# Side-chain replacements in a minibinder against a BrnT family toxin

The target is a BrnT family toxin from Pseudomonadota.

Target sequence: MNLDWDEEKRRATLAHRELDFADCAEVFADVTFEFPDKRKDYGEARTVCIGFLKNRMVAVVYMQRGDTRRIISMRKCNEREIKIYRERLAG

Starting binder: QEFDFEAFEEAGDNISREDLEQAIAYLEKNPSAYPEISKAFSKMPSEEGKEYLKEFDEVWDSLD

Every structure and binding outcome described here is computed, and none has been measured.

## Y34S, S38N and D61Y

With Y34S, S38N and D61Y, predicted affinity falls far below that of the starting binder, which remains the template, the best design so far and the basis for the next mutant.

In the template, Tyr34 rests against target His16, Ser38 grazes it, and Asp61 forms a salt bridge with target Arg17. The mutant cannot be placed reliably, so we can only infer the cost of removing that ring and that charge together.

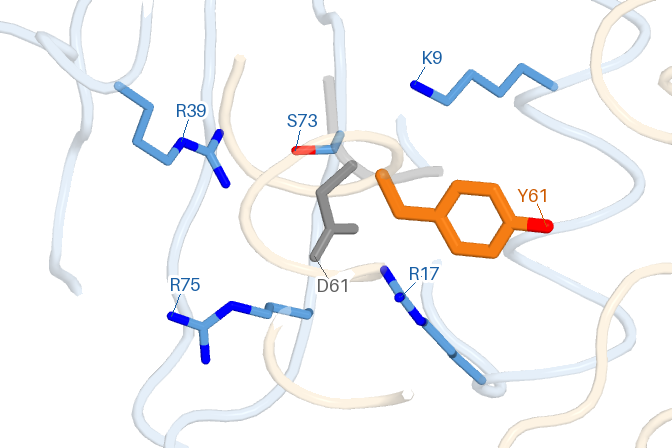
D61Y laid onto the template's pose near target Lys9, Arg17 and Ser73, with the old side chain gray, the new one orange and target residues blue. Dashes in these pictures mark polar contacts in a single prediction; the text goes by what most predictions agree on, which may be fewer bonds.

## W60Y, L63P and D64S

Modeled together, W60Y, L63P and D64S appear to impair binding severely, and the template stays.

Binder Trp60 lies against target Lys9, Ala12 and Arg17, binder Leu63 makes a backbone hydrogen bond to that lysine, and binder Asp64 pairs with target Arg70. The mutant has no dependable pose. Proline restricts the backbone and serine carries no charge, so either might loosen the binder's tail.

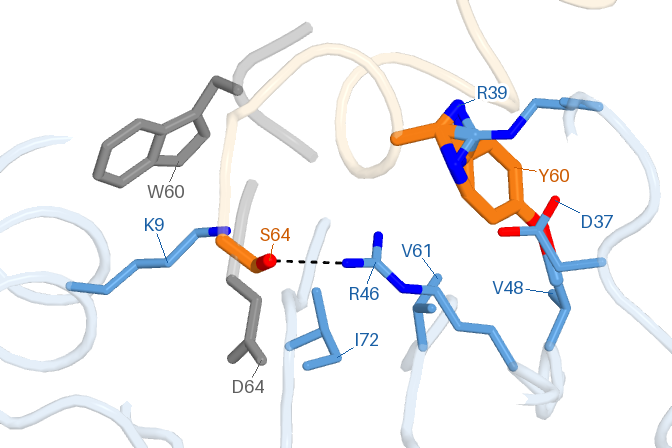
D64S and W60Y, with target residues including Lys9, Arg46 and Ile72.

## Y34W, D61R and S62W

With Y34W, D61R and S62W installed, the binder is expected to prove far inferior, so none is kept.

D61R puts a positive charge where the template pairs with target Arg17, which invites repulsion. Tryptophan may also crowd the places where binder Ser62 meets target Tyr42 and Arg46, and where binder Tyr34 meets target His16. Without a trustworthy pose, these remain possibilities.

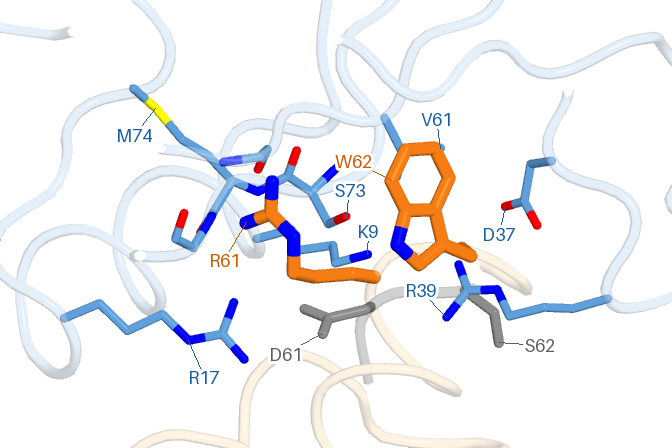
S62W and D61R laid onto the template's pose, near target Arg17, Arg39 and Ser73.

## D61E and D64L

Relative to the template, D61E and D64L make a much poorer predicted binder and are dropped.

Glutamate keeps the charge facing target Arg17 but adds a methylene group. Leucine cannot reproduce the salt bridge from binder Asp64 to target Arg70. That seems the harsher change, although the mutant's placement is uncertain and neither replacement is tested alone.

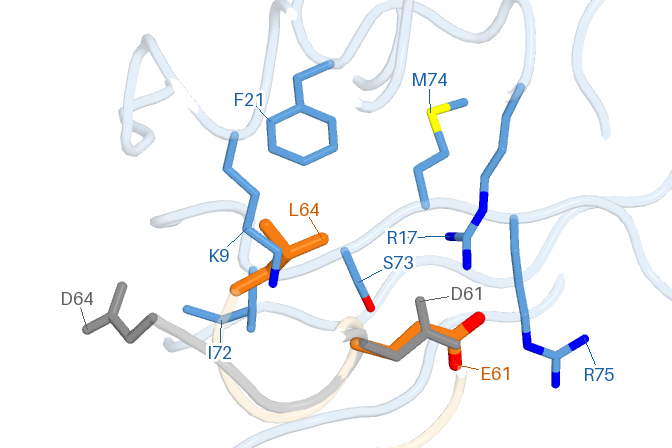
D61E and D64L laid onto the template's pose, near target Arg17, Ile72 and Ser73.

## E58D, D61L and S62N

For E58D, D61L and S62N, the predicted outcome is a large loss of affinity, leaving the template unchanged.

Binder Glu58 only brushes target Arg39, whereas binder Asp61 engages target Arg17 and Ser73, and binder Ser62 meets target Tyr42 and Arg46. No reliable complex emerges. A plausible culprit is leucine, which roughly matches aspartate in shape but offers arginine no charge.

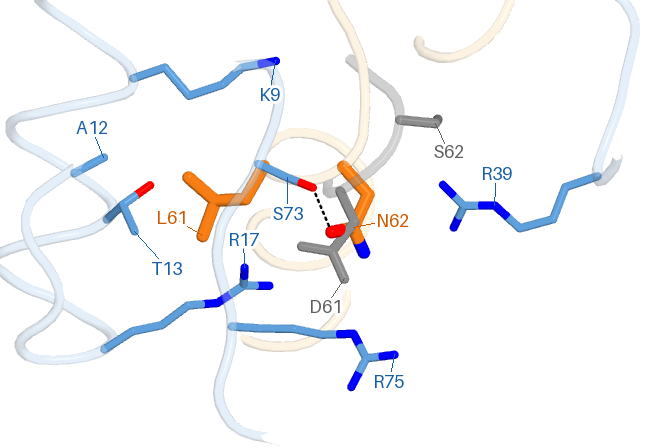
D61L and S62N, with target residues including Arg17, Arg39 and Ser73.

## P35Y, E58W and W60Y

The combination of P35Y, E58W and W60Y is predicted to be neutral for binding and is not adopted.

Binder Tyr35 and Trp58 settle against target His16 and Arg39, respectively, which their predecessors hardly reach. Binder Tyr60 holds target Lys9 but gives up tryptophan's contacts with target Ala12 and Arg17. The gains and losses may cancel.

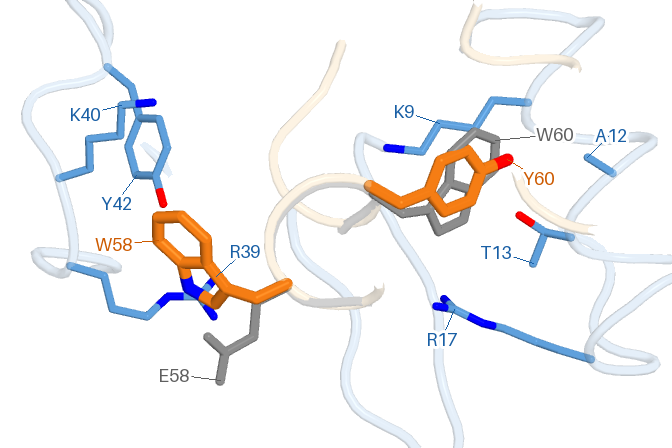
W60Y and E58W, with target residues including Lys9, Ala12, Arg17 and Arg39.

## A25E, S46G and W60Y

Predicted affinity diminishes with A25E, S46G and W60Y, and the template stands.

Binder Ala25 and Ser46 have no steady target partner, and the mutant lacks a convincing pose, so contacts cannot settle the cause. Tyr60 may be a liability without the accompanying rings of the previous mutant, or glycine may make the binder's loop too flexible.

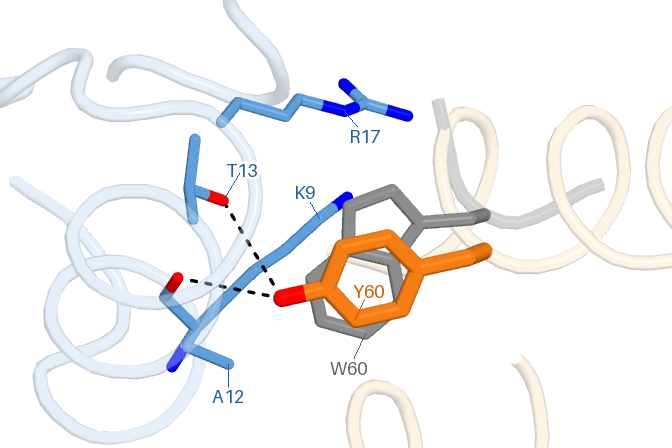
W60Y beside target Lys9, Ala12, Thr13 and Arg17.

## S38A, E58D and W60F

In the model, S38A, E58D and W60F appear to enhance binding greatly, and this mutant becomes the template.

Binder Phe60 keeps the backbone hydrogen bond to target Lys9 and still nestles against target Lys9, Ala12 and Arg17. Lysine and arginine have hydrocarbon stems beneath their charged tips, so a nonpolar ring can suit them. Binder Ala38 now sits against target His16, while binder Asp58 has no lasting contact.

Nearby, binder Tyr34 gains contact with target Ala12, and binder Pro35 with target Ala15. Smaller side chains may let the binder's third helix seat more closely, though the credit cannot be divided.

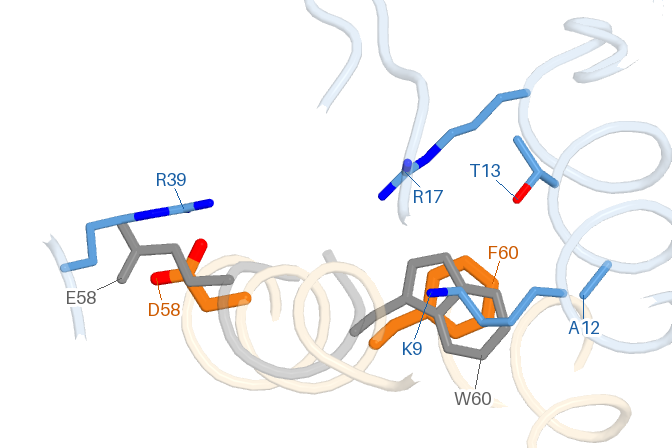
W60F and E58D, with target Lys9, Ala12, Thr13, Arg17 and Arg39.

## D61T and D64W

Carrying D61T and D64W, the binder is expected to be far weaker, and both are discarded.

These replacements remove the acids that pair with target Arg17 and Arg70. The mutant cannot be positioned with confidence, but the result suggests that the improved template still depends on one or both salt bridges.

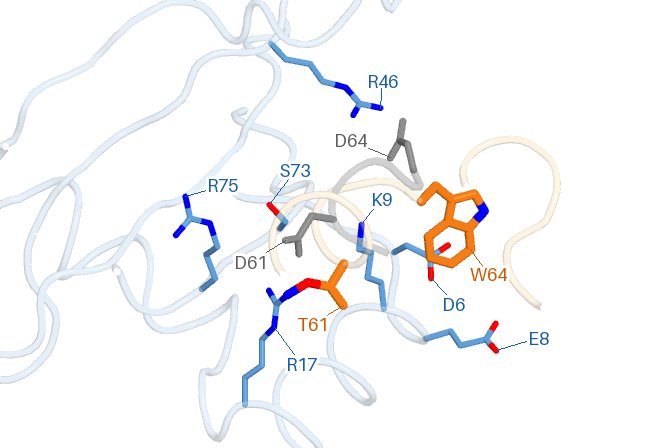
D64W and D61T, with target residues including Lys9, Arg17, Arg46 and Ser73.

## L20A and E51K

Compared with the template, L20A and E51K make a better predicted binder, and both are carried forward.

Neither position 20, in the binder's second helix, nor position 51, in its fourth, touches the target steadily before or after. The contacts do not explain the gain, which might arise within the binder's own fold.

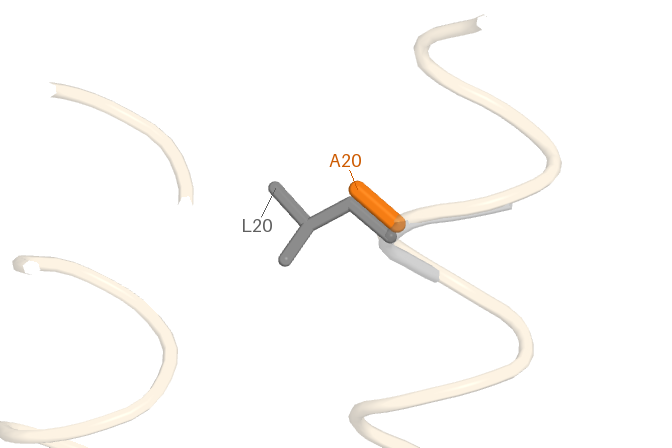
L20A, with no target residue close enough to be drawn.

## F5L, P31I and A38S

The prediction for F5L, P31I and A38S is a loss of affinity, so the template is retained.

Binder Ile31 leans on target Glu8 and Lys9, which proline only skims, and binder Ser38 adds a hydrogen bond to target His16. However, binder Pro35 loses target Ala15. A new hydrogen bond need not help, since its partners must first shed water. F5L, which has no steady target contact, could also disturb the binder's fold.

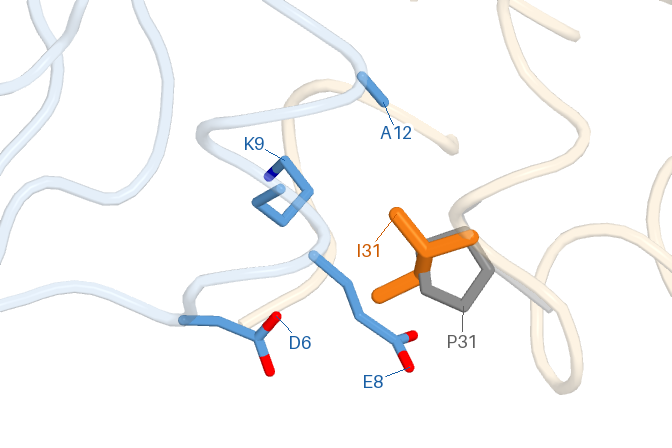
P31I beside target Asp6, Glu8, Lys9 and Ala12.

## F5L, A38S and F60W

Together, F5L, A38S and F60W are a large predicted loss for binding and are set aside.

Binder Trp60 keeps phenylalanine's partners and also reaches target Thr13, but the binder's third helix suffers. Its Ser38 no longer holds target His16, its Tyr34 loses target Ala12 and a hydrogen bond to target Arg17, and its Pro35 also loses Ala12. The previous mutant shares F5L and A38S, so the deeper drop hints that tryptophan props this helix away, although the absence of Ile31 may matter too.

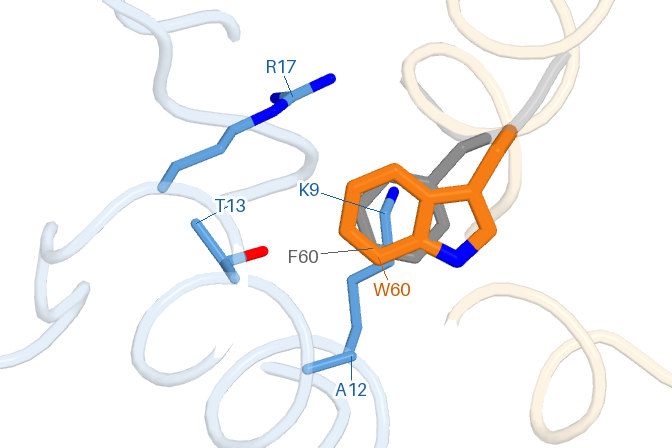
F60W beside target Lys9, Ala12, Thr13 and Arg17.

## P31K, S32R and Y34T

Computed affinity drops sharply with P31K, S32R and Y34T, and none is kept.

Binder Arg32 forms a salt bridge with target Glu8, but binder Lys31 finds no steady partner. Binder Thr34 merely grazes the surface, where tyrosine covers target Ala12 and His16 and hydrogen-bonds to target Arg17. Binder Pro35 trades target Ala15 and His16 for target Arg11. The helix seems to shift, and new hydrogen bonds from binder Ala38 and Asp57 to target His16 apparently fail to compensate.

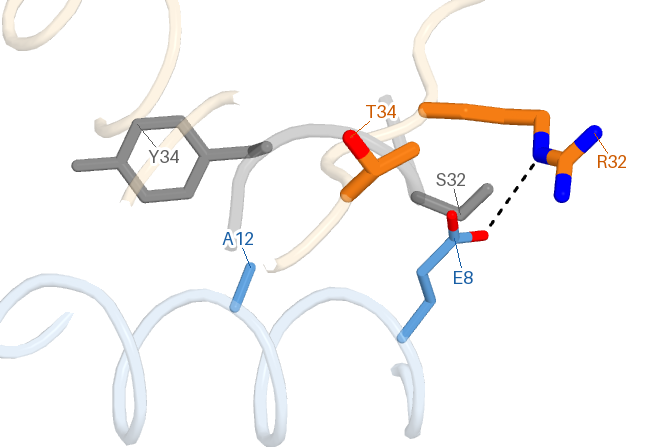
Y34T and S32R near target Glu8 and Ala12, with the template laid onto the mutant's pose.

## P31K, A38H and D64Y

When modeled, P31K, A38H and D64Y appear to impair binding, so the template remains.

Binder Lys31 now pairs with target Asp6, and binder His38 hydrogen-bonds to target His16. Binder Tyr64 spreads over target Met63, Arg65, Arg70 and Ile72. Yet the salt bridge to Arg70 is gone, and binder Pro35 again loses target Ala15. Those losses may outweigh the broader contact.

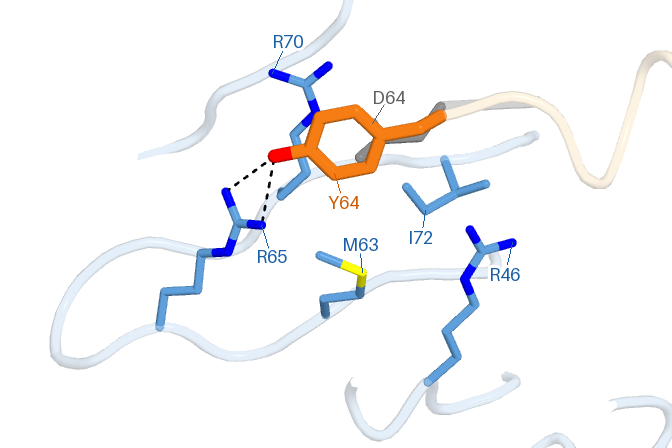
D64Y among target Arg46, Met63, Arg65, Arg70 and Ile72.

## S16T, P31I and S42E

With S16T, P31I and S42E in place, the binder is expected to be superior, and it becomes the template.

Binder Ile31 again lies against target Glu8 and Lys9. Binder Glu42 hydrogen-bonds to target His16, which the shorter serine does not engage, and binder Lys39 joins it at that histidine. Binder position 16 remains without a steady contact. The third helix thus seems to grip along more of its length. Since P31I also occurs in a losing mutant, its own contribution is unresolved.

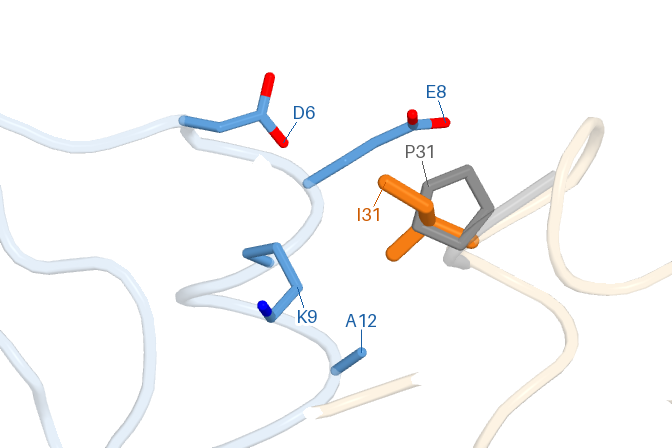
P31I with target Asp6, Glu8, Lys9 and Ala12.

## Y34F, D61E and D64P

Against the template, Y34F, D61E and D64P make a poorer predicted binder and are not retained.

Binder Phe34 keeps target His16 but loses target Ala12 and, lacking a hydroxyl, the hydrogen bond to target Arg17. Binder Pro64 forfeits the salt bridge to target Arg70. Binder Glu61 still pairs with Arg17, now joined by binder Asp57, so positions 34 and 64 are the likelier sources of the loss.

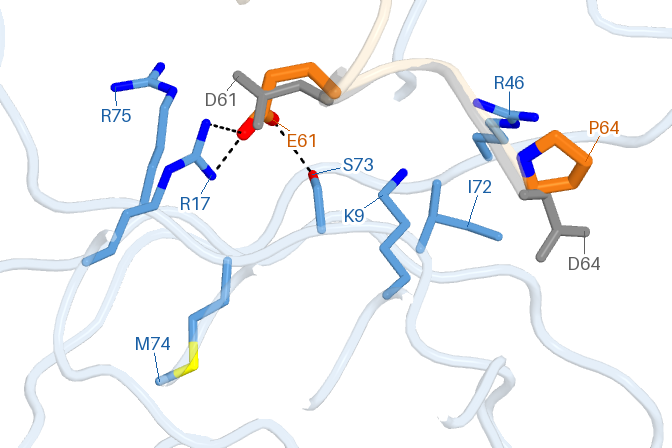
D61E and D64P, with target residues including Arg17, Ile72, Ser73 and Arg75.

## P35D and D61N

For P35D and D61N, the predicted outcome is essentially no change in affinity, and the template stays.

Binder Asn61 exchanges the salt bridge to target Arg17 for a hydrogen bond and remains against target Ser73. Binder Asp35 hydrogen-bonds to target His16 but surrenders proline's contacts with target Ala12 and Ala15. Position 61 may therefore manage without charge if shape and polarity are preserved, unless P35D masks a cost.

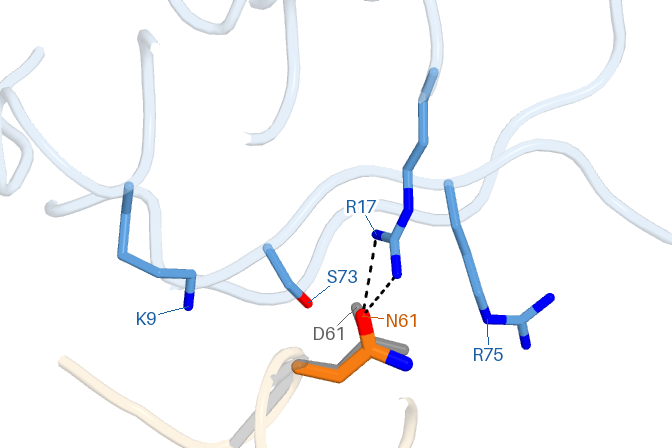
D61N beside target Lys9, Arg17, Ser73 and Arg75.

## I31P, P35E and F60Y

The set I31P, P35E and F60Y is a large computed loss for binding and is rejected.

Binder Pro31 withdraws from target Glu8 and Lys9. Binder Tyr60 gains hydrogen bonding to target Thr13, but binder positions 34, 35 and 60 all lose contact with target Ala12. Uncovering that small nonpolar residue plausibly costs more than the new polar contacts return.

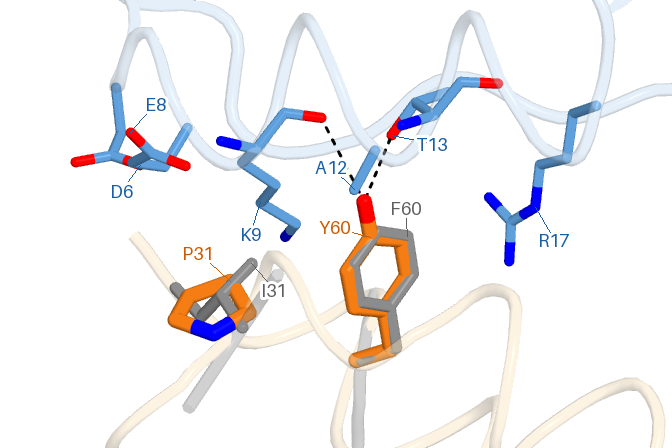
F60Y and I31P, with target residues including Glu8, Lys9, Ala12 and Thr13.

## What this target wants from a binder

The best design carries S16T, L20A, P31I, S38A, S42E, E51K, E58D and W60F, and is predicted to bind far better than the starting binder, with a confidently modeled interface.

Final sequence: QEFDFEAFEEAGDNITREDAEQAIAYLEKNISAYPEIAKAFEKMPSEEGKKYLKEFDDVFDSLD

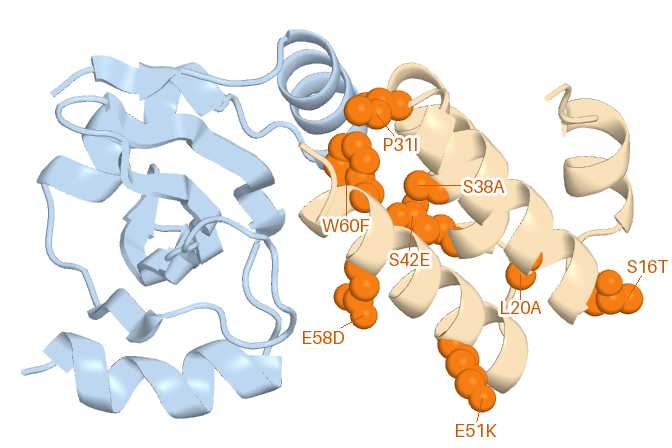
The whole final complex, with the target pale blue, the binder pale orange and side chains that differ from the start as orange spheres.

The predictions favor close coverage of the target's helical surface from Glu8 to Arg17. At binder position 60 they prefer phenylalanine to tryptophan or tyrosine, set against target Lys9, Ala12 and Arg17. In the binder's third helix, they favor Tyr34 for its ring and hydroxyl, and compact, nonpolar Pro35 and Ala38 beside target His16. Binder Ile31, Lys39 and Glu42 extend this contact at either end.

At the binder's tail, the predictions favor short acids: Asp61 facing target Arg17, where asparagine may also serve, and Asp64 facing target Arg70. Between them, binder Ser62 and Leu63 make backbone hydrogen bonds to target Arg46 and Lys9, respectively.

Because every mutant combines replacements, these preferences are inferences. The predictions argue against bulky, nonpolar or positive side chains at binder position 61, against giving up binder Tyr34 or Asp64, and against adding contacts at the expense of the close fit over target Ala12 and Ala15.